A minibinder against an actinomycete cupin

An arginine marks the edge of the binding site on this cupin from Actinomycetes, offering a positive charge, hydrogen-bond donors and a greasy stem in a single side chain. All structures and binding outcomes here come from prediction, and none from experiment.

The target sequence: MPSVESALLKALDEARVSAKGRSAAILVHDGPLRQTVIGLRSGQVLAEHNSPPAASLYVLRGRVRVTGQDQSDVSAGEIVALTHVRHGVEALEDSVFLLTTVTSQAGDSHGGGPQERPHE

The starting minibinder, 91 residues long: MSVAETRAELRRQVDRIIRRNVRLFLAFVAANPGLSNREVYQEMHDALGVIDREVAALAADDDDDMLWVIYYANSQIDKAVQRLSRRFARR

A model of the two together, with the target as the first chain:
Amino acid sequence: MPSVESALLKALDEARVSAKGRSAAILVHDGPLRQTVIGLRSGQVLAEHNSPPAASLYVLRGRVRVTGQDQSDVSAGEIVALTHVRHGVEALEDSVFLLTTVTSQAGDSHGGGPQERPHE
Amino acid sequence: MSVAETRAELRRQVDRIIRRNVRLFLAFVAANPGLSNREVYQEMHDALGVIDREVAALAADDDDDMLWVIYYANSQIDKAVQRLSRRFARR
Repeated sequence: MPSVESALLKALDEARVSAKGRSAAILVHDGPLRQTVIGLRSGQVLAEHNSPPAASLYVLRGRVRVTGQDQSDVSAGEIVALTHVRHGVEALEDSVFLLTTVTSQAGDSHGGGPQERPHE
Repeated sequence: MSVAETRAELRRQVDRIIRRNVRLFLAFVAANPGLSNREVYQEMHDALGVIDREVAALAADDDDDMLWVIYYANSQIDKAVQRLSRRFARR
């Protein structure tokens, strides 16, 4: 059984030895729900990008700064929801966080697709 | 290379990762018609695991836009999973 702690330690080690100072690995993949463990060496910056429909960032180790329209520092043990607008991430120290994303919501029926049918 | 050209190439790489591994999965199932539903589901899960690992490697190696790669790939993988799920739901 994979554990969050083993995923944390692996992500941290990989980020530290990587030439780019970054690591990523999927921890959970369940339909539209994905949880990705991301490791960043201190000073690494992930450029701002628009958020998926739902997302959160949970810091497992270290401290990051979530940037965009608003800015917040998120320390180990803390979690923030990401907005639907642009956000980026800066590692204020060697850090690992769990990025949770949802690509579609169950009530939206994005997979149902009948709205796209009239021109088939 | 410009940002737009780089993202177009990353999009192609993500799509290629997904397409290749889905094709391998489908070929394996077609070559093994005696697989149980549980066995097909396990093979699908394993193929998705390969896709996840290859995308993560691509995202971690990107100079500019790891989040963009992750978010684009998540959307494309979800579409592929939905198609595969519908295809095998009637077995």

That arginine, target R22, meets the loop between the binder's second and third helices. Helix 2 lies along the target strand from S23 to H29. Helix 3 sets M66 and L67 against target L46, hydrogen bonds through Y71 to target H87, and reaches target T103 with D78. This design is the current lead until a candidate improves on it.

The first candidate carries S75E, in helix 3, and is predicted to bind far better. Serine only grazes target T103, whereas glutamate lies against T103 and S104 and hydrogen bonds to both the backbone and side chain of S104. The extra length presumably brings a good acceptor within reach of this polar loop. The mutation is kept.

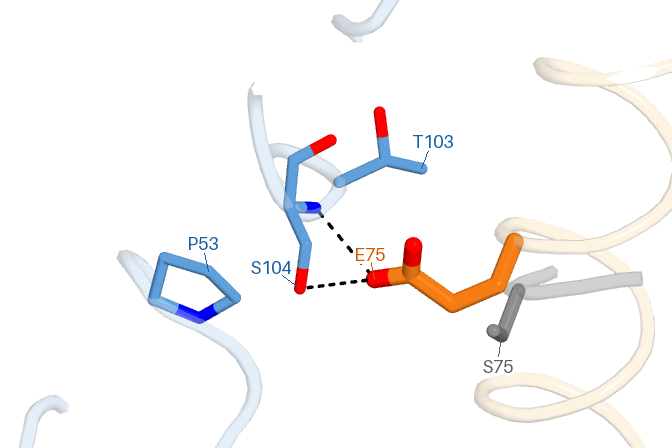
S75E near target T103 and S104, with the old side chain in gray, the new one in orange and target residues in blue. The close-ups each come from a single predicted structure, whose polar contacts are dashed; the description keeps to bonds found in a majority of the models.

D64G, in the binder's loop, has a positive predicted effect. Aspartate makes only glancing contact with target R22 and A47, while glycine forms a main-chain hydrogen bond with the A47 backbone. Dropping the side chain may let the loop approach more closely, apparently outweighing losses elsewhere, including binder L48's contact with target H29. G64 joins the current lead.

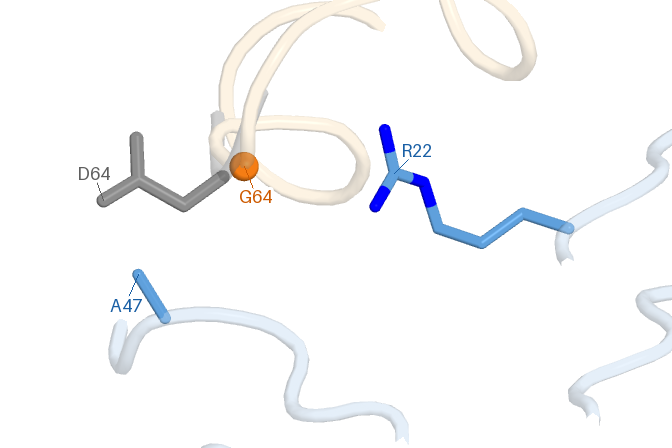
D64G beside target R22 and A47.

With A56D/M66S, the candidate is expected to be a much weaker binder. In helix 2, D56 extends alanine's contact with target A24 to A25 and I26, bonding to the I26 backbone. In helix 3, S66 hydrogen bonds to target R22 but gives up methionine's contacts with I38 and L46. Lost hydrophobic cover or a partly buried charge could be responsible, and the pair cannot distinguish them.

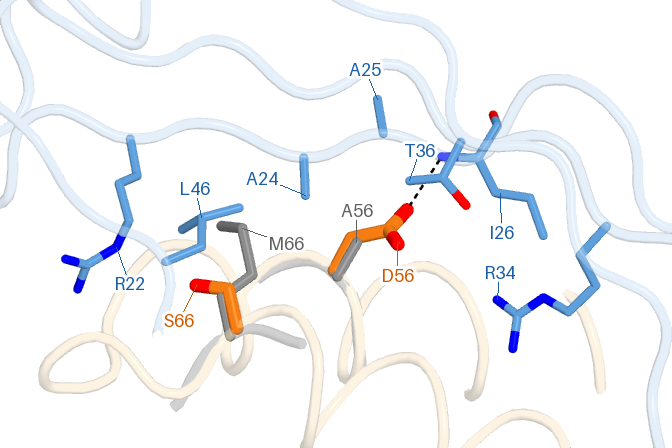
A56D/M66S with target R22, A24, I26 and L46.

The loop mutation D62I leaves predicted binding about the same. Either residue bonds to target R22 through its own backbone, which probably makes the side chain incidental. The current lead retains aspartate.

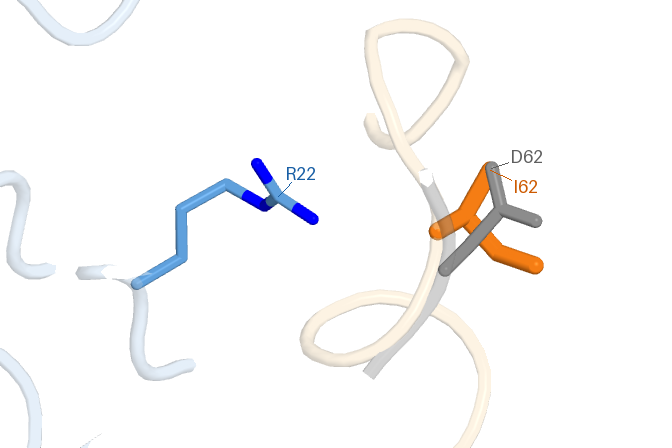
D62I next to target R22.

L67V, in helix 3, is computed to be strongly unfavorable. Valine touches target L46 just as leucine does, so the contacts alone do not explain it. A shorter side chain may fill the space less well.

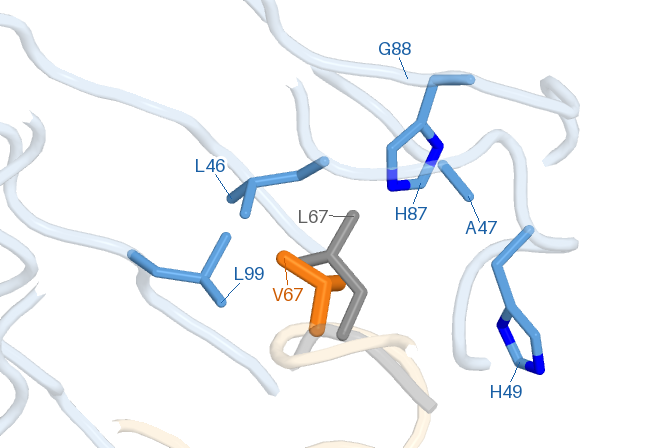
L67V among target L46, H49, H87 and L99.

L67I is predicted to bind far worse, again with the target L46 contact intact. Isoleucine matches leucine in size, which points to shape: like valine it branches at the beta carbon, which suits a helix less well and puts bulk near the backbone. Leucine stays.

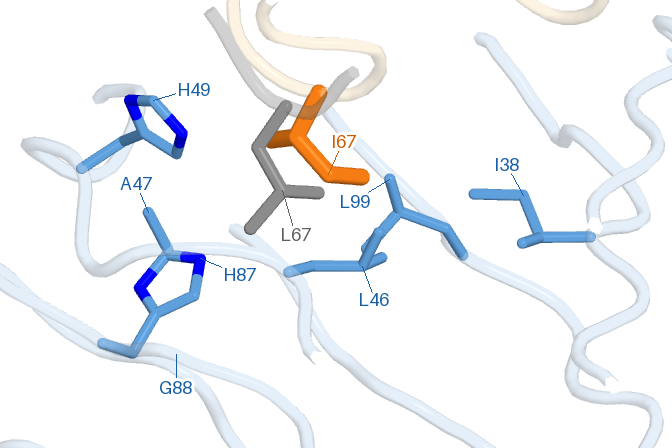
L67I among target I38, L46, H49 and L99.

E75Y is predicted to destabilize the complex greatly. Tyrosine loses glutamate's hydrogen bonds to target S104 and merely skims that loop and target G112, G113 and Q115, while binder D78 no longer nestles against target T103. The ring seems a poor substitute for a flexible carboxylate.

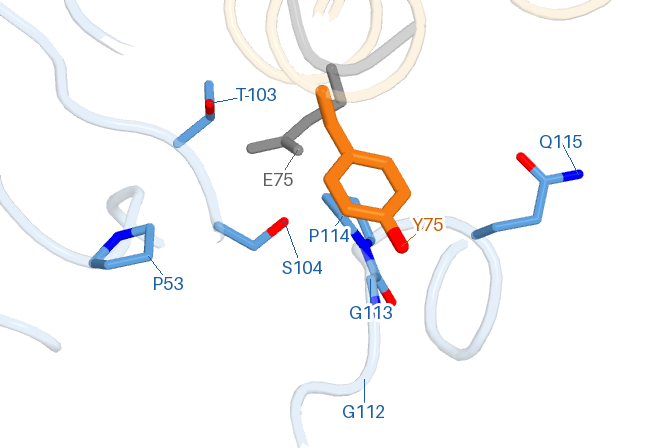
E75Y with target T103, S104, G112, G113 and Q115.

The L67F candidate is expected to be a stronger binder. Where leucine meets only target L46, phenylalanine also reaches H49, H87, G88, V89 and L99. These residues appear to form a pocket that a flat, far-reaching ring fills better than any of the aliphatic side chains tried. F67 is carried forward.

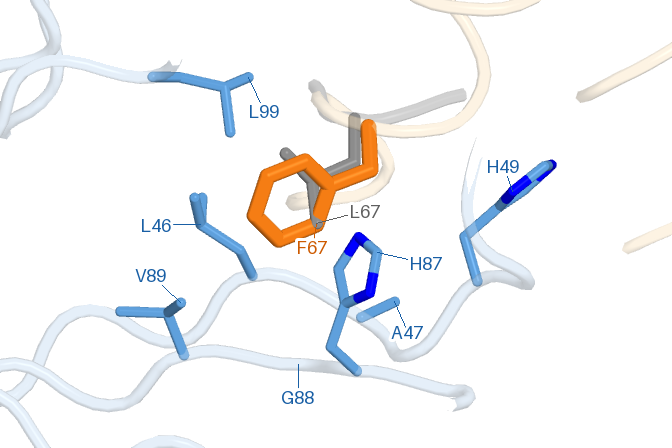
L67F among target L46, H49, H87, G88, V89 and L99.

Next door, the predicted effect of M66Y is strongly negative. Tyrosine keeps target I38 and L46 but trades R22 for A24, and binder A60 loses touch with target S23. Methionine's flexible chain probably conforms to a surface where a rigid, wider ring disturbs the seating of helix 2.

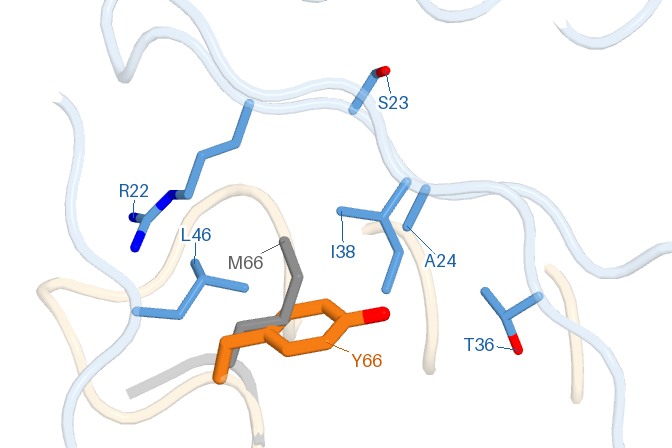
M66Y with target R22, S23, A24, I38 and L46.

G64L is computed to be unfavorable. The main-chain bond to target A47 disappears, and although leucine's backbone bonds to target R22, binder A60 loses its own bond to that arginine. Neither aspartate nor leucine makes the A47 link, suggesting that it depends on glycine's small size or conformational freedom.

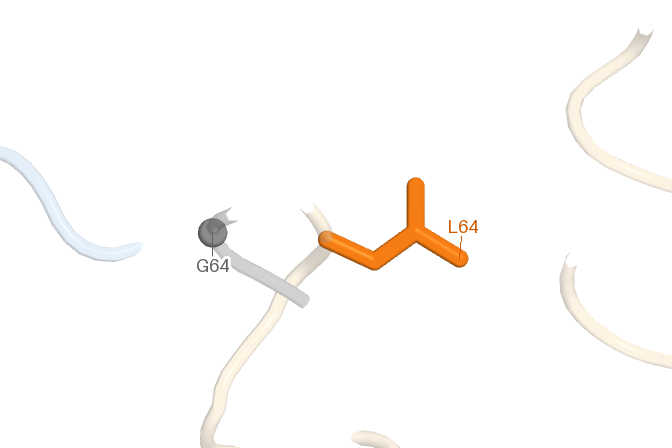
G64L, with the old binder laid onto the new pose.

F67L/Y71F is predicted to bind much worse. Position 67 retreats to target L46 alone. Without the hydroxyl, position 71 loses its hydrogen bond to target H87 and its contact with H49 and H87, though the ring still meets P52 and T101 and picks up L99. Leucine has already proved less favorable than F67 in the predictions, so the separate cost of Y71F is uncertain.

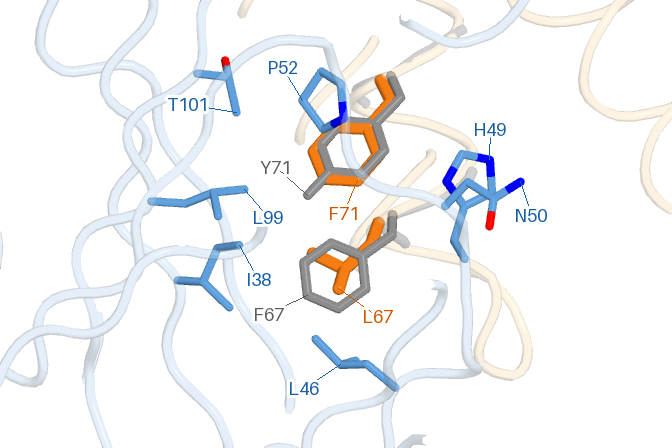
F67L/Y71F with target L46, H49, P52, L99 and T101.

K79H, farther along helix 3, is computed to be essentially neutral. Lysine just brushes target H119 and histidine finds no lasting partner, as befits a position outside the interface. The current lead is unchanged.

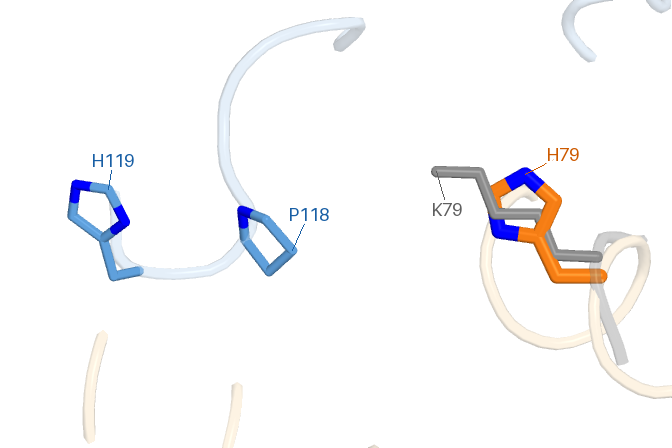
K79H near target P118 and H119.

The loop pair D62T/D65E is predicted to stabilize the complex. Neither position changes partners: T62 keeps the backbone bond to target R22, and E65 remains at the fringe of target A47. Around them, however, R22 gains a contact with binder A60, a hydrogen bond to the D61 backbone and a salt bridge with D63, while binder Y71 parts from target T101. The loop may settle better around the arginine, though neither mutation can be credited alone. Both enter the current lead.

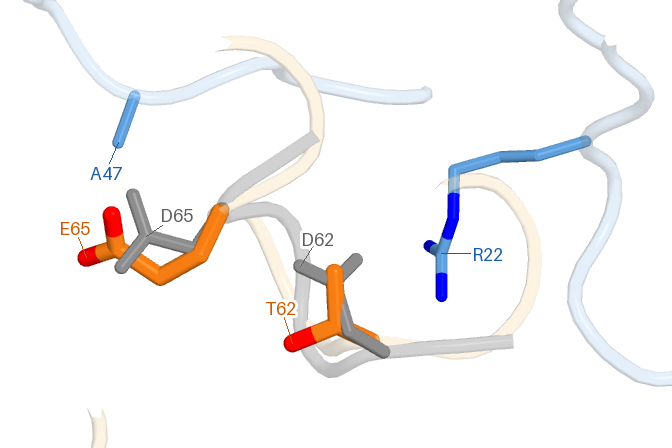
D62T/D65E with target R22 and A47.

For E75N, the predicted effect is negative. Asparagine holds the bond to the target S104 backbone but loses the side-chain bond and the close fit against T103 and S104. Being shorter and uncharged, it seems to do only part of glutamate's job.

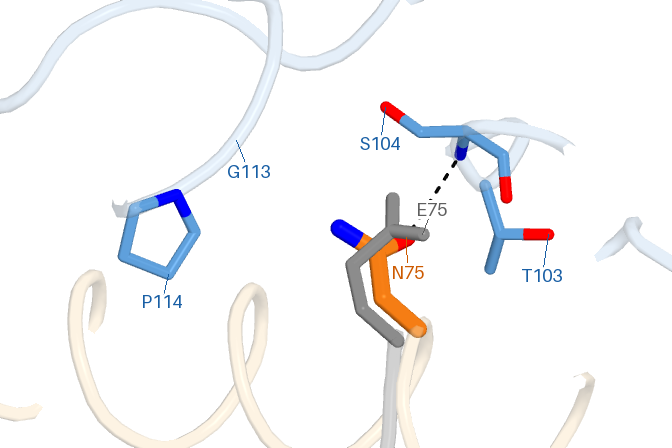
E75N beside target T103 and S104.

D63R/D78N is computed to be highly unfavorable. R63 forfeits the salt bridges to target K20 and R22 and brings a like charge near them, although binder D61 picks up K20. In helix 3, N78 exchanges a salt bridge with target R34 and a hydrogen bond to T103 for a bond to the S104 backbone. Either lost acid could account for the drop.

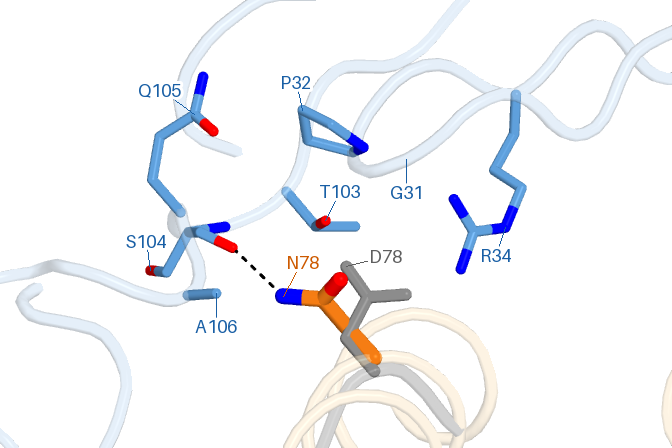
D78N with target R34, T103 and S104.

D63L on its own is expected to give a weaker binder. Leucine scarcely reaches target R22, and the salt bridges to K20 and R22 are gone. A new bond from the binder's D61 backbone to K20 apparently does not compensate, which argues that the charge at 63 matters. Aspartate stays.

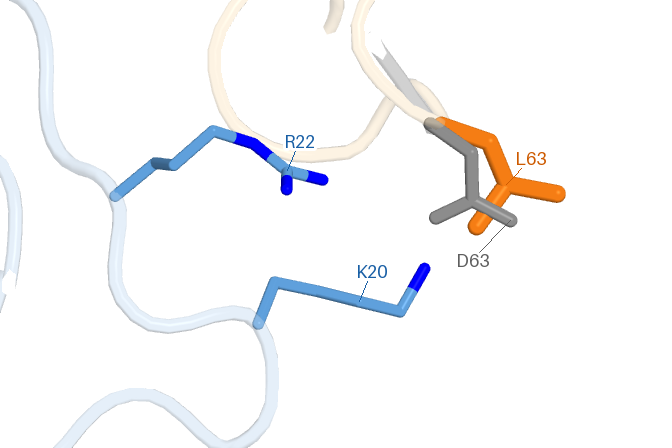
D63L near target K20 and R22.

The best design overall combines D62T/D64G/D65E/L67F/S75E. It is predicted to bind far better than the start, and its interface is modelled with confidence.

Its sequence: MSVAETRAELRRQVDRIIRRNVRLFLAFVAANPGLSNREVYQEMHDALGVIDREVAALAADTDGEMFWVIYYANEQIDKAVQRLSRRFARR

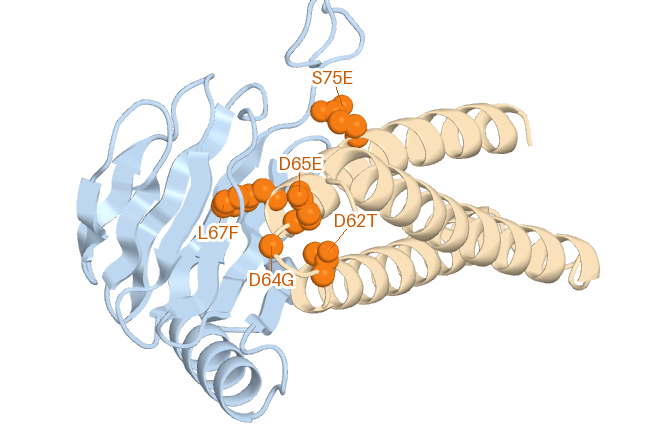
The whole final complex, with the target in pale blue, the binder in pale orange and side chains that differ from the start as orange spheres.

The predictions favor a binder with a hydrophobic center and acids at either end. In the center, phenylalanine at 67 occupies the target pocket around L46, H49, H87 and L99, and methionine at 66 covers target I38 and L46. Binder Y71 hydrogen bonds to target H87, though its contribution is never isolated. At one end, glutamate at 75 reaches target S104, and D78, likewise not tested alone, pairs with target R34. At the other, the loop does best with aspartate at 63 for target K20 and R22, glycine at 64 for the target A47 backbone, and T62 together with E65.

Binder positions 62 and 79 show some tolerance. What the predictions advise against is beta branching at 67, tyrosine at 66, the A56D/M66S combination, a short or aromatic residue at 75, a side chain at 64, and loss of the negative charge at 63.